The target is a DUF695 domain-containing protein from Gammaproteobacteria.

Target sequence: MNDWILQDFNAGEINCQIIEFKVSEISYVMLFNRIDATRDQNAIDEKAAELGLEYRENSYEIKFDLKDNFDNDNYFAPRIENFTIVEMRFLGRTVRDLIEFHYRNTNAEAYLFAAENDKLKRYYDGLAKKYSGELNFKVVDNLGEEELGYEITTPSYKS

Starting minibinder sequence: SRREMSKLVMELLIKLYRVVQNGEKNGLTVEEQYEEILKEAEEKAKKIVGPVPVMFIFLEALS

Here is the predicted structure of the unmutated complex.
């Protein structure tokens, strides 16, 4: 049973949802940032094209991190202890379920994220392979010059 | 610098989130604190990738 709370906030032109979650007694925060081009259409369209994407108004960038990193302004710091295979497996399933949860609340067209390093890239490639096609979500990988970016399109994606 | 932009995104979001949680502070309304934080983020982004709108920051973190 999921007890996640989708905490919505708006700050000027920023629309964001935050979910705190725990996996294997490790606390995390996931953030969904809506990409809104209302004021900046040309710049946003140009950047999306550089990534090989079309801008979608109801699209979100995803980031998540350890809650300790988030709370201590130490973003993306590596965990002192290595993650176990079990922890990584449960995290992967939880990330998939959190994206589904957010989609059911927002009807988002697309989700965008990047691996911070090659180790995470390999991990995300594995998750994409395992969960691709579920709920009619599609994954496009290797976005950007470093080929670390991903796009997940949902059934709400209009093409 | 994609990693620099990604770190800036997290810094921006936590600052905004803390304003939501804490409310008015130091004589500033929530909205005034948002404006300060967004302006600061835009200035930091300018130093990394040049003059850009705040929403460009999110896409730049993917580049």
């Amino acid at each position: 049973m999921n007890d996640w709370i989708l905490q919505d906030f708006n700050a000027g032109e920023i629309n964001c949802q935050i979910i705190e979650f725990k996996v294997s007694e490790i606390s995390y925060v996931m953030l969904f940032n809506r990409i809104d081009a209302t004021r900046d259409q040309n710049a946003i369209d140009e950047k999306a094209a550089e990534l090989g994407l079309e801008y979608r108004e109801n699209s979100y960038e995803i980031k998540f991190d350890l809650k300790d990193n988030f709370d201590n302004d130490n973003y993306f710091a590596p965990r002192i202890e290595n993650f176990t295979i079990v922890e990584m497996r449960f995290l992967g399933r939880t990330v998939r379920d959190l994206i589904e949860f957010h989609y059911r609340n927002t009807n988002a067209e697309a989700y965008l994220f990047a691996a911070e390093n090659d180790k995470l890239k390999r991990y995300y490639d594995g998750l994409a392979k395992k969960y691709s096609g579920e709920l009619n979500f599609k994954v496009v990988d290797n976005l950007g010059e470093e080929e670390l970016g991903y796009e997940i399109t949902t059934p709400s994606y209009k093409s | 610098s994609r990693r620099e932009m990604s770190k800036l995104v997290m810094e921006l979001l936590i600052k905004l989130y803390r304003v939501v949680q804490n409310g008015e502070k130091n004589g500033l309304t929530v909205e005034e604190q948002y404006e300060e934080i967004l302006k600061e983020a835009e200035e930091k982004a300018k130093k990394i990738v040049g003059p850009v709108p705040v929403m460009f920051i999110f896409l730049e973190a993917l580049s």

All structures and effects on binding described here are computed predictions, and none has been tested by experiment.

## Phe58 to Lys

Changing binder Phe58 to Lys, in helix 3, has a strongly negative predicted effect. Phenylalanine rests against target Ile14 and Asn33, whereas the mutant cannot be placed reliably on the target. Burying a charge where an aromatic ring meets a hydrophobic side chain is probably costly. The starting design remains the parent, the best design so far, on which the next edit is made.

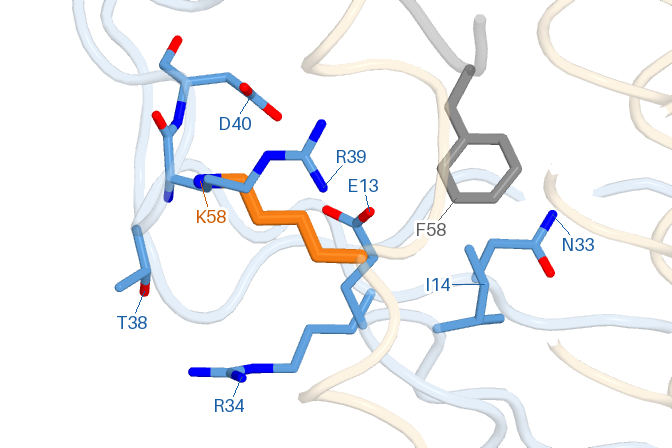
Binder Phe58 to Lys, superposed on the parent's pose near target Ile14 and Asn33, with the old side chain gray, the new one orange and target residues blue. Dashes in these pictures mark polar contacts in a single prediction; only those that persist from model to model count as bonds in the text.

## Lys7 to Tyr

The mutant carrying Lys7 to Tyr, in helix 1, ranks about level with the parent. Lysine only grazes target Tyr75 and Phe76, while tyrosine settles against Phe76. Elsewhere, binder Glu42 comes near the similarly charged target Glu13. The added aromatic contact brings no net benefit, and Lys7 stays.

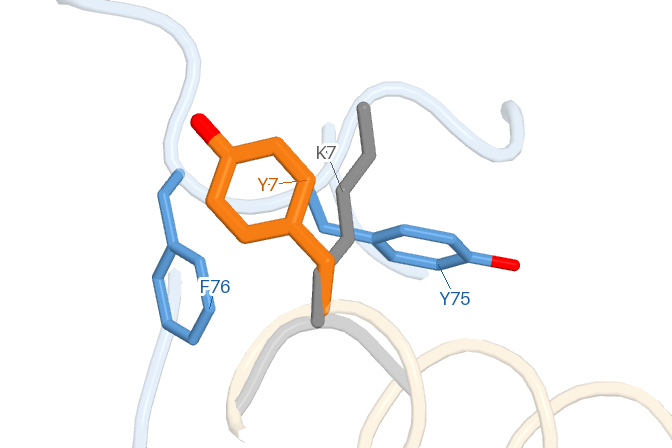
Binder Lys7 to Tyr beside target Tyr75 and Phe76.

## Ile14 to Ala

With Ile14 to Ala in binder helix 1, the mutant outperforms the parent in silico by a wide margin. Alanine still touches target Phe70 and Tyr75, as isoleucine does. Binder Arg18 gains a hydrogen bond to the backbone of target Phe70, and binder Leu13 and Val54 reach target Phe9 and Ile14, respectively, although binder Phe56 parts from target Lys47 and binder Leu62 from target Ala114. The smaller side chain may let the helix sit closer to the aromatic surface. This mutant becomes the parent.

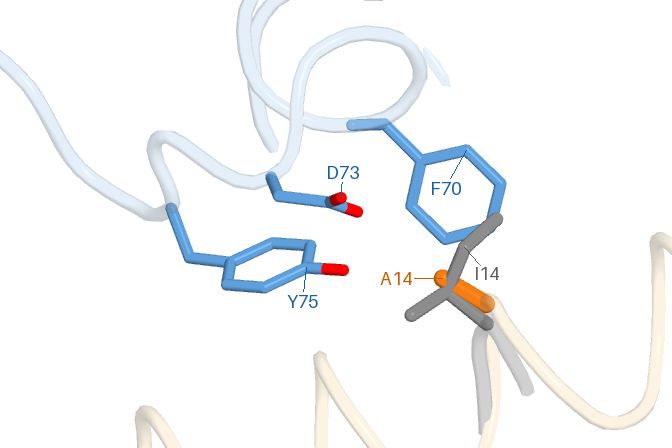
Binder Ile14 to Ala with target Phe70, Asp73 and Tyr75.

## Leu38 to Lys

The predicted effect of Leu38 to Lys, in helix 2, is positive. Hydrophobic contact with target Ile14 gives way to a salt bridge with target Glu13. Binder Arg2 and Glu31 also gain hydrogen bonds to the target backbone at Ala115 and Gly12, respectively, and Glu31 meets target Ala11, while binder Val54 leaves target Ile14. Pairing a positive charge with the acidic loop residue plausibly explains the gain, and the edit is carried forward.

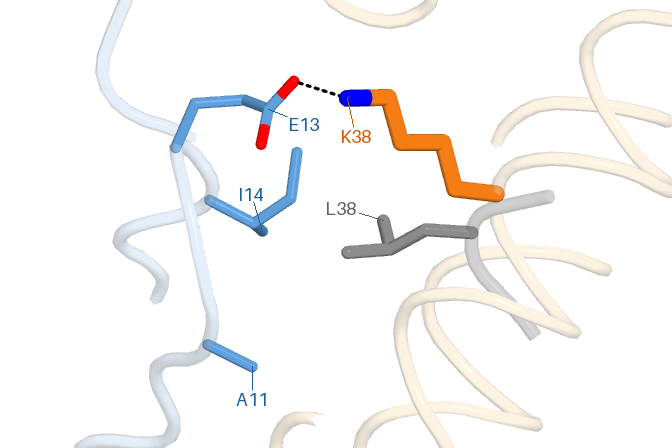
Binder Leu38 to Lys near target Ala11, Glu13 and Ile14.

## Phe56 to Leu

Editing Phe56 to Leu, in helix 3, yields a mutant that ranks higher than the parent. Leucine keeps the contacts with target Ala43 and Ile44 and adds Lys47. Nearby, binder Pro53, Met55 and Phe58 now meet target Asp40, Ile44 and Ile35, respectively. An aliphatic side chain seems to fit this target helix better than a rigid ring. The new parent carries Ala14, Lys38 and Leu56.

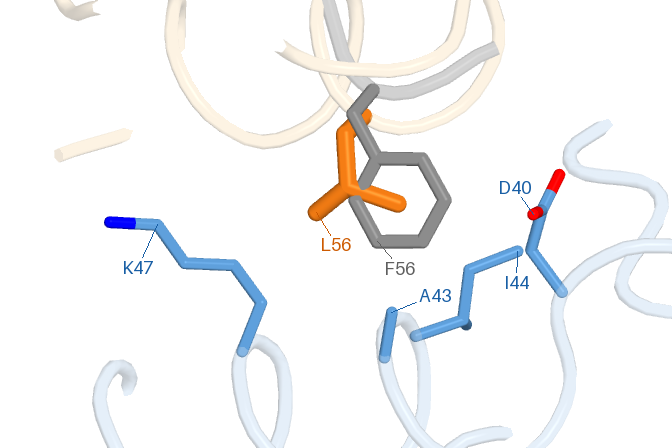
Binder Phe56 to Leu with target Asp40, Ala43, Ile44 and Lys47.

## Val20 to Ser

Val20 to Ser, in helix 1, is neutral in silico. Serine largely gives up valine's contact with target Phe9. Binder Tyr34 and Lys38 gain contacts between target Asn10 and Ile14, while binder Arg18 and Glu31 lose hydrogen bonds to the target backbone. These shifts may offset one another, and the parent is unchanged.

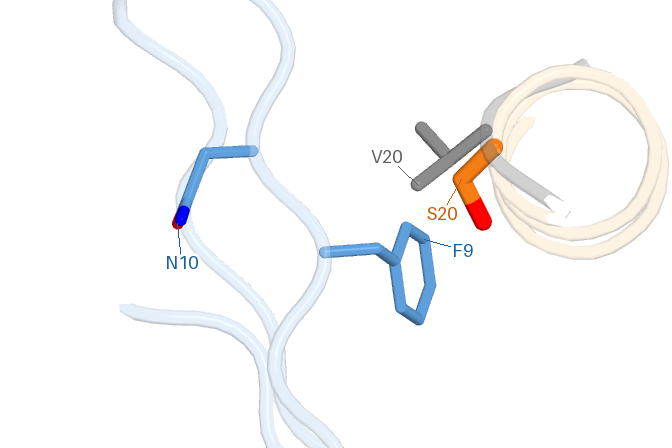
Binder Val20 to Ser beside target Phe9 and Asn10.

## Glu60 to Gln

Changing Glu60 to Gln, in helix 3, leaves the ranking essentially as it is. The salt bridge with target Lys47 becomes a hydrogen bond, and binder Leu62 loses touch with target Glu61. A neutral polar partner appears adequate for this lysine, but the edit is not adopted.

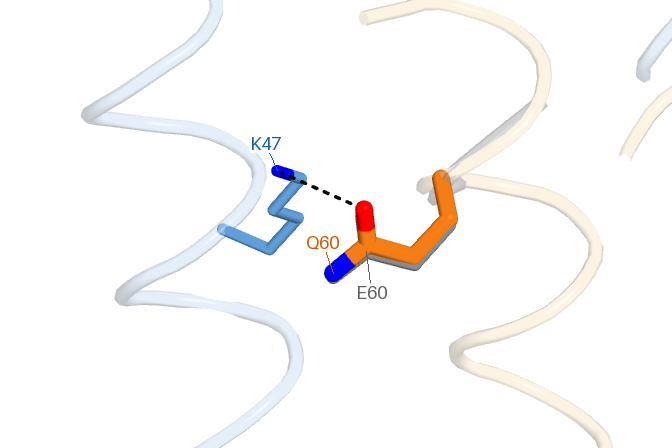
Binder Glu60 to Gln next to target Lys47.

## Met55 to Leu

The Met55 to Leu mutant, altered in helix 3, underperforms the parent in silico. Methionine spans target Glu13, Ile35, Asp36 and Ile44, whereas leucine reaches only Glu13 and Ile44. Binder Pro53 and Phe58 also separate from target Asp40 and Ile35, respectively. The longer, unbranched chain probably follows this surface more closely, and Met55 is retained.

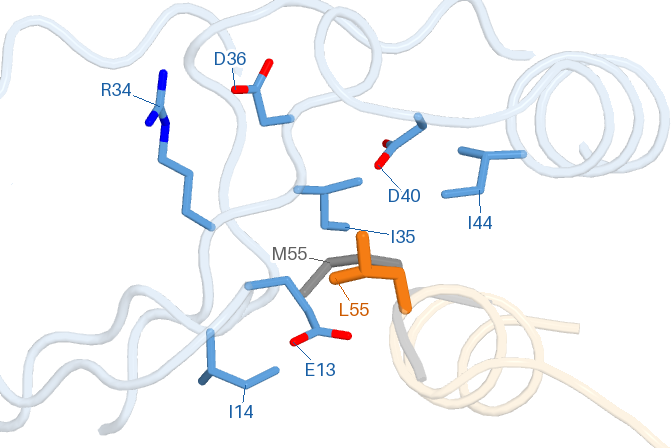
Binder Met55 to Leu among target Glu13, Ile35, Asp36 and Ile44.

## Leu62 to Lys

At the end of helix 3, Leu62 to Lys has a negative predicted effect. Leucine lies against target Leu51, Glu61, Leu112 and Phe113. Lysine keeps Glu61 and Leu112 but forms no salt bridge with the glutamate, and binder Arg18 and Phe58 each lose some contact. This largely nonpolar site seems ill suited to a charge, so the edit is dropped.

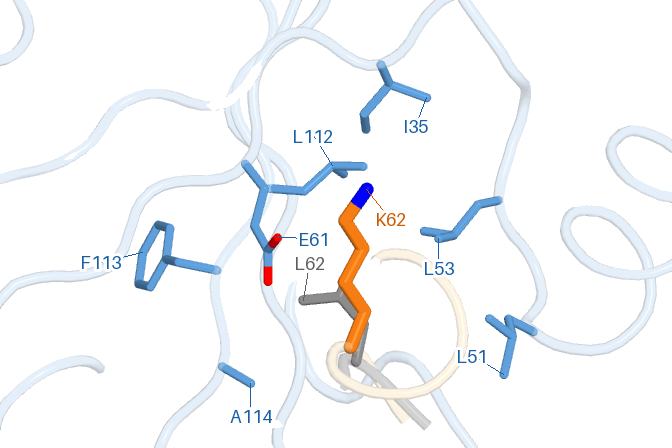
Binder Leu62 to Lys with target Leu51, Glu61, Leu112 and Phe113.

## Lys7 to Arg

Lys7 to Arg makes no appreciable difference to the prediction. In the current parent, this helix 1 lysine touches target Phe76, while arginine only skims Tyr75 and Phe76. That contact appears to contribute little, and the parent stands.

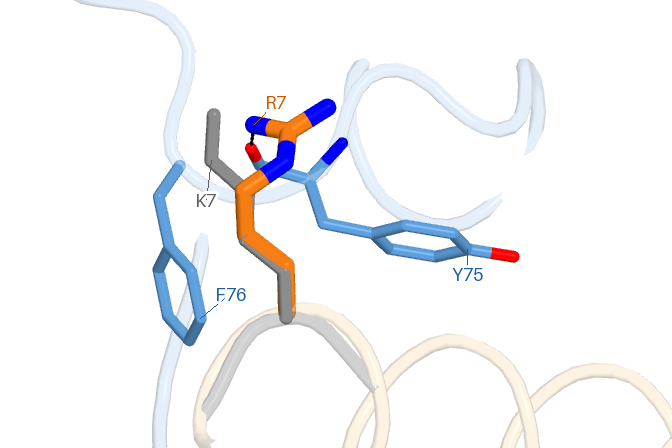
Binder Lys7 to Arg near target Tyr75 and Phe76.

## Ser6 to Ala

The mutant with Ser6 to Ala, in helix 1, performs on a par with the parent in silico. Removing the hydroxyl ends the hydrogen bond to target Lys63, leaving only glancing contact with Lys63 and Phe76, and binder Phe58 loses target Ile35. The bond may be worth little more than one to water. Ser6 stays.

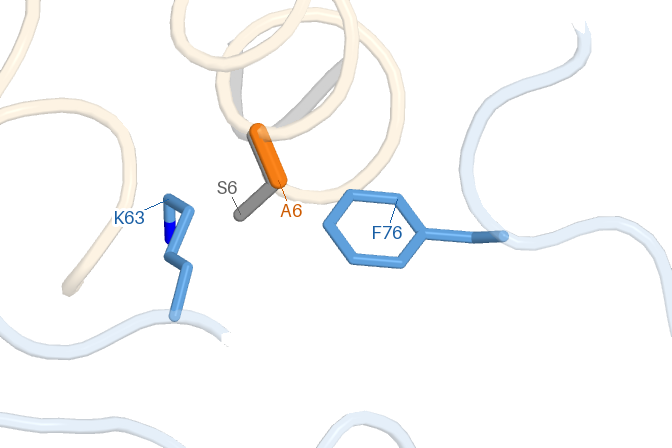
Binder Ser6 to Ala beside target Lys63 and Phe76.

## Tyr17 to Gln

After the edit Tyr17 to Gln, in helix 1, the design ranks far lower than the parent. Tyrosine hydrogen-bonds to target Gln7 and nestles against Phe9, Ile18 and Phe70, but no dependable binding arrangement emerges for the mutant. Glutamine can form hydrogen bonds too, so the missing aromatic ring is the likelier cause. Tyr17 is kept.

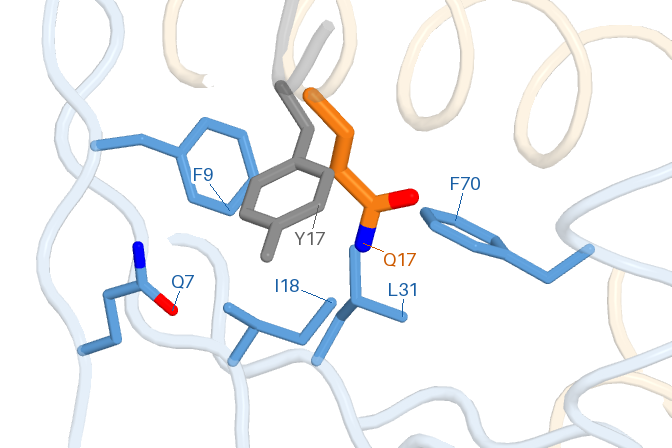
Binder Tyr17 to Gln, superposed on the parent's pose, with target Gln7, Phe9, Ile18 and Phe70.

## Lys7 to Asn

The predicted effect of Lys7 to Asn is neutral. The shorter, uncharged residue trades lysine's contact with target Phe76 for a marginal approach to Tyr75 and Phe76. Together with the tyrosine and arginine mutants, this suggests a permissive position on helix 1. The parent keeps lysine.

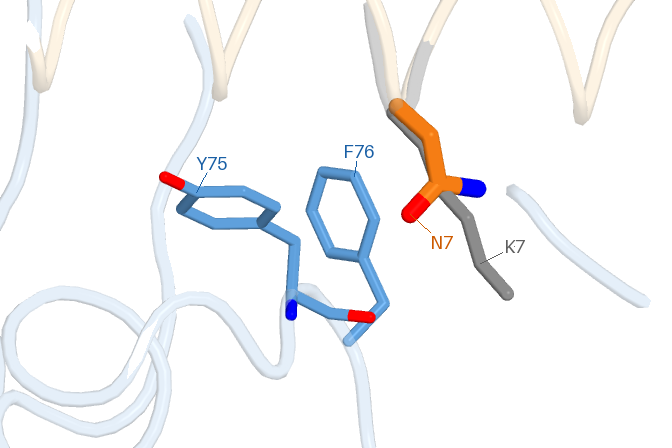
Binder Lys7 to Asn with target Tyr75 and Phe76.

## Glu11 to Ser

With Glu11 to Ser, in helix 1, the mutant roughly ties with the parent. Both side chains touch target Tyr75, so neither the length nor the charge of glutamate seems necessary there. The edit is not carried forward.

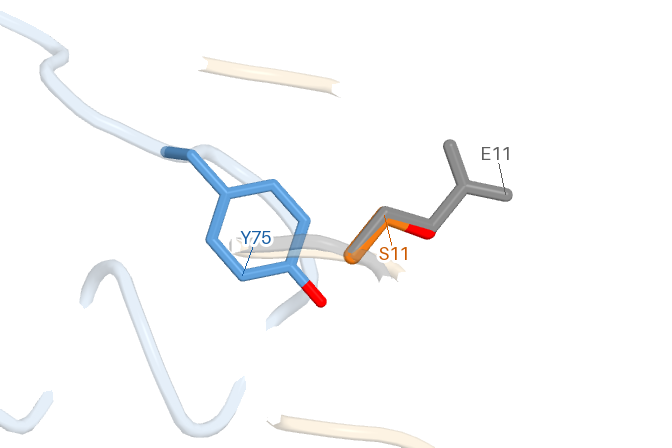
Binder Glu11 to Ser next to target Tyr75.

## Leu56 to Met

Changing Leu56 to Met, in helix 3, has no clear effect in silico. Methionine covers target Ala43, Ile44 and Lys47 just as leucine does, which is consistent with a general preference for aliphatic side chains here. Leu56 remains in the parent.

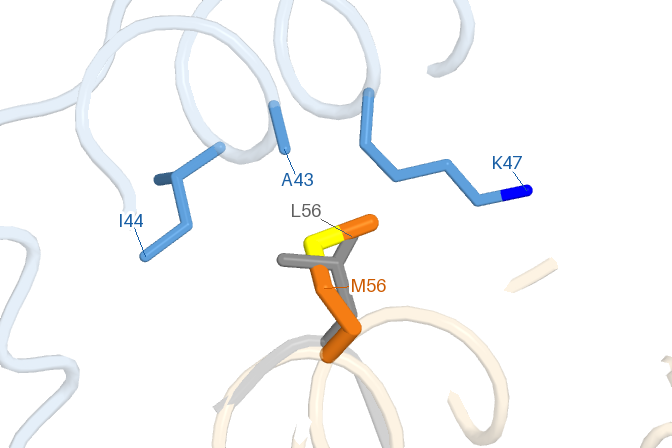
Binder Leu56 to Met alongside target Ala43, Ile44 and Lys47.

## Leu62 to Gly

The Leu62 to Gly mutant ranks lower than the parent. Leucine's packing around target Leu51 and Leu112 disappears, and glycine only brushes Phe113 and Ala114. Binder Leu59 and Ser63 pick up target Tyr55 and Leu51, respectively, but binder Pro53, Met55 and Phe58 lose contacts. As with lysine, the likely cost is a poorly filled hydrophobic site, and glycine may also loosen the end of helix 3. Leu62 is retained.

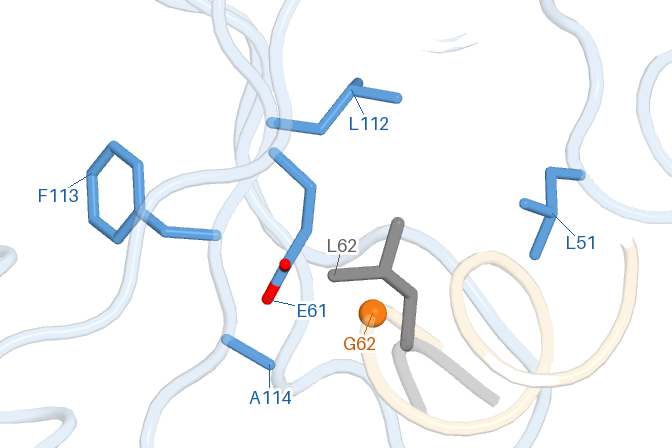
Binder Leu62 to Gly among target Leu51, Leu112, Phe113 and Ala114.

## Val30 to Leu

In helix 2, Val30 to Leu leaves the predicted standing about the same. Leucine makes fuller contact with target Ala11, which valine scarcely reaches, while binder Phe58 and Leu62 lose target Ile35 and Glu61, respectively. The extra bulk offers no evident advantage, and Val30 stays.

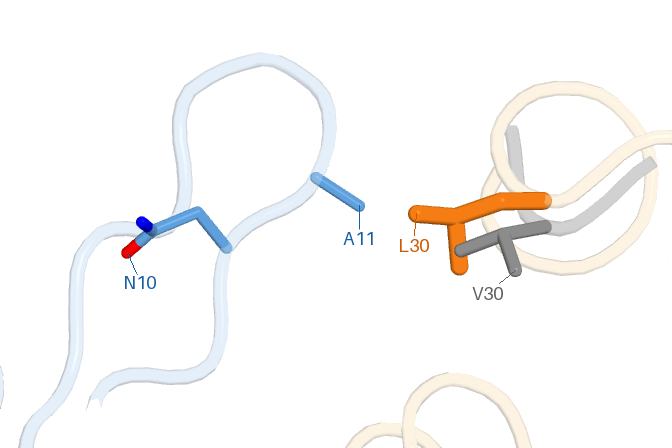
Binder Val30 to Leu near target Asn10 and Ala11.

## Gln21 to Leu

The mutant bearing Gln21 to Leu, in helix 1, ranks alongside the parent. Leucine cannot make glutamine's hydrogen bond to target Gln7 and has little contact with that residue, while binder Leu62 gains target Ala114. This hydrogen bond appears dispensable, and the parent is unchanged.

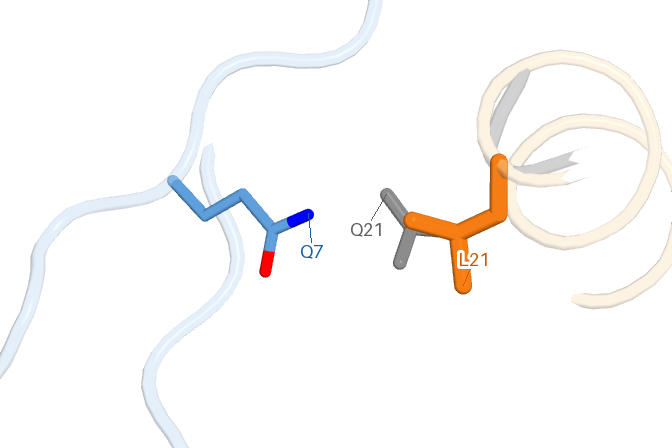
Binder Gln21 to Leu beside target Gln7.

## What the predictions favor

The best design overall combines Ile14 to Ala, Leu38 to Lys and Phe56 to Leu. It ranks far higher than the start, and its interface is predicted with confidence.

Final sequence: SRREMSKLVMELLAKLYRVVQNGEKNGLTVEEQYEEIKKEAEEKAKKIVGPVPVMLIFLEALS

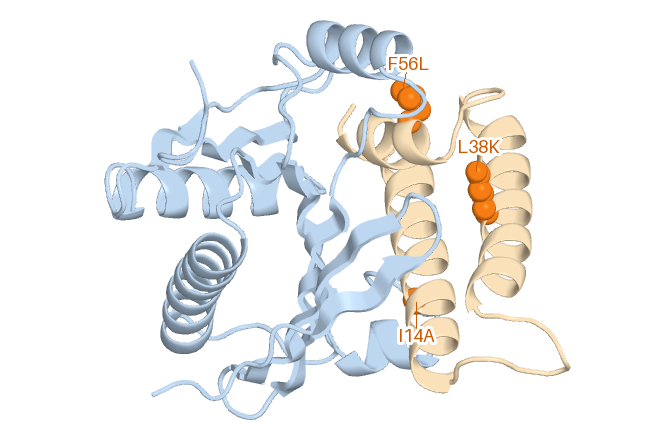
The final complex, with the target pale blue, the binder pale orange and the side chains that differ from the start as orange spheres.

On binder helix 1, Met10, Leu13, Leu16 and Tyr17 cover a largely hydrophobic target surface that includes Phe9, Leu31 and Phe70, while binder Arg18 pairs with target Asp73. Of these binder residues only Tyr17 is varied, and the predictions strongly favor its aromatic side chain, along with a small residue at binder position 14. On helix 2, they favor a positive charge at position 38, facing target Glu13.

On helix 3, the predictions favor a nonpolar face, with flexible methionine at 55, leucine or methionine at 56, phenylalanine at 58 and leucine at 62. Binder positions 6, 7, 11, 20, 21, 30 and 60 tolerate the substitutions tried, even where a hydrogen bond or salt bridge is lost. The choices predicted to weaken binding, and so best avoided, are a bulky branched residue at 14, loss of the ring at 17, leucine at 55, phenylalanine at 56, lysine at 58 or 62, and removal of the side chain at 62.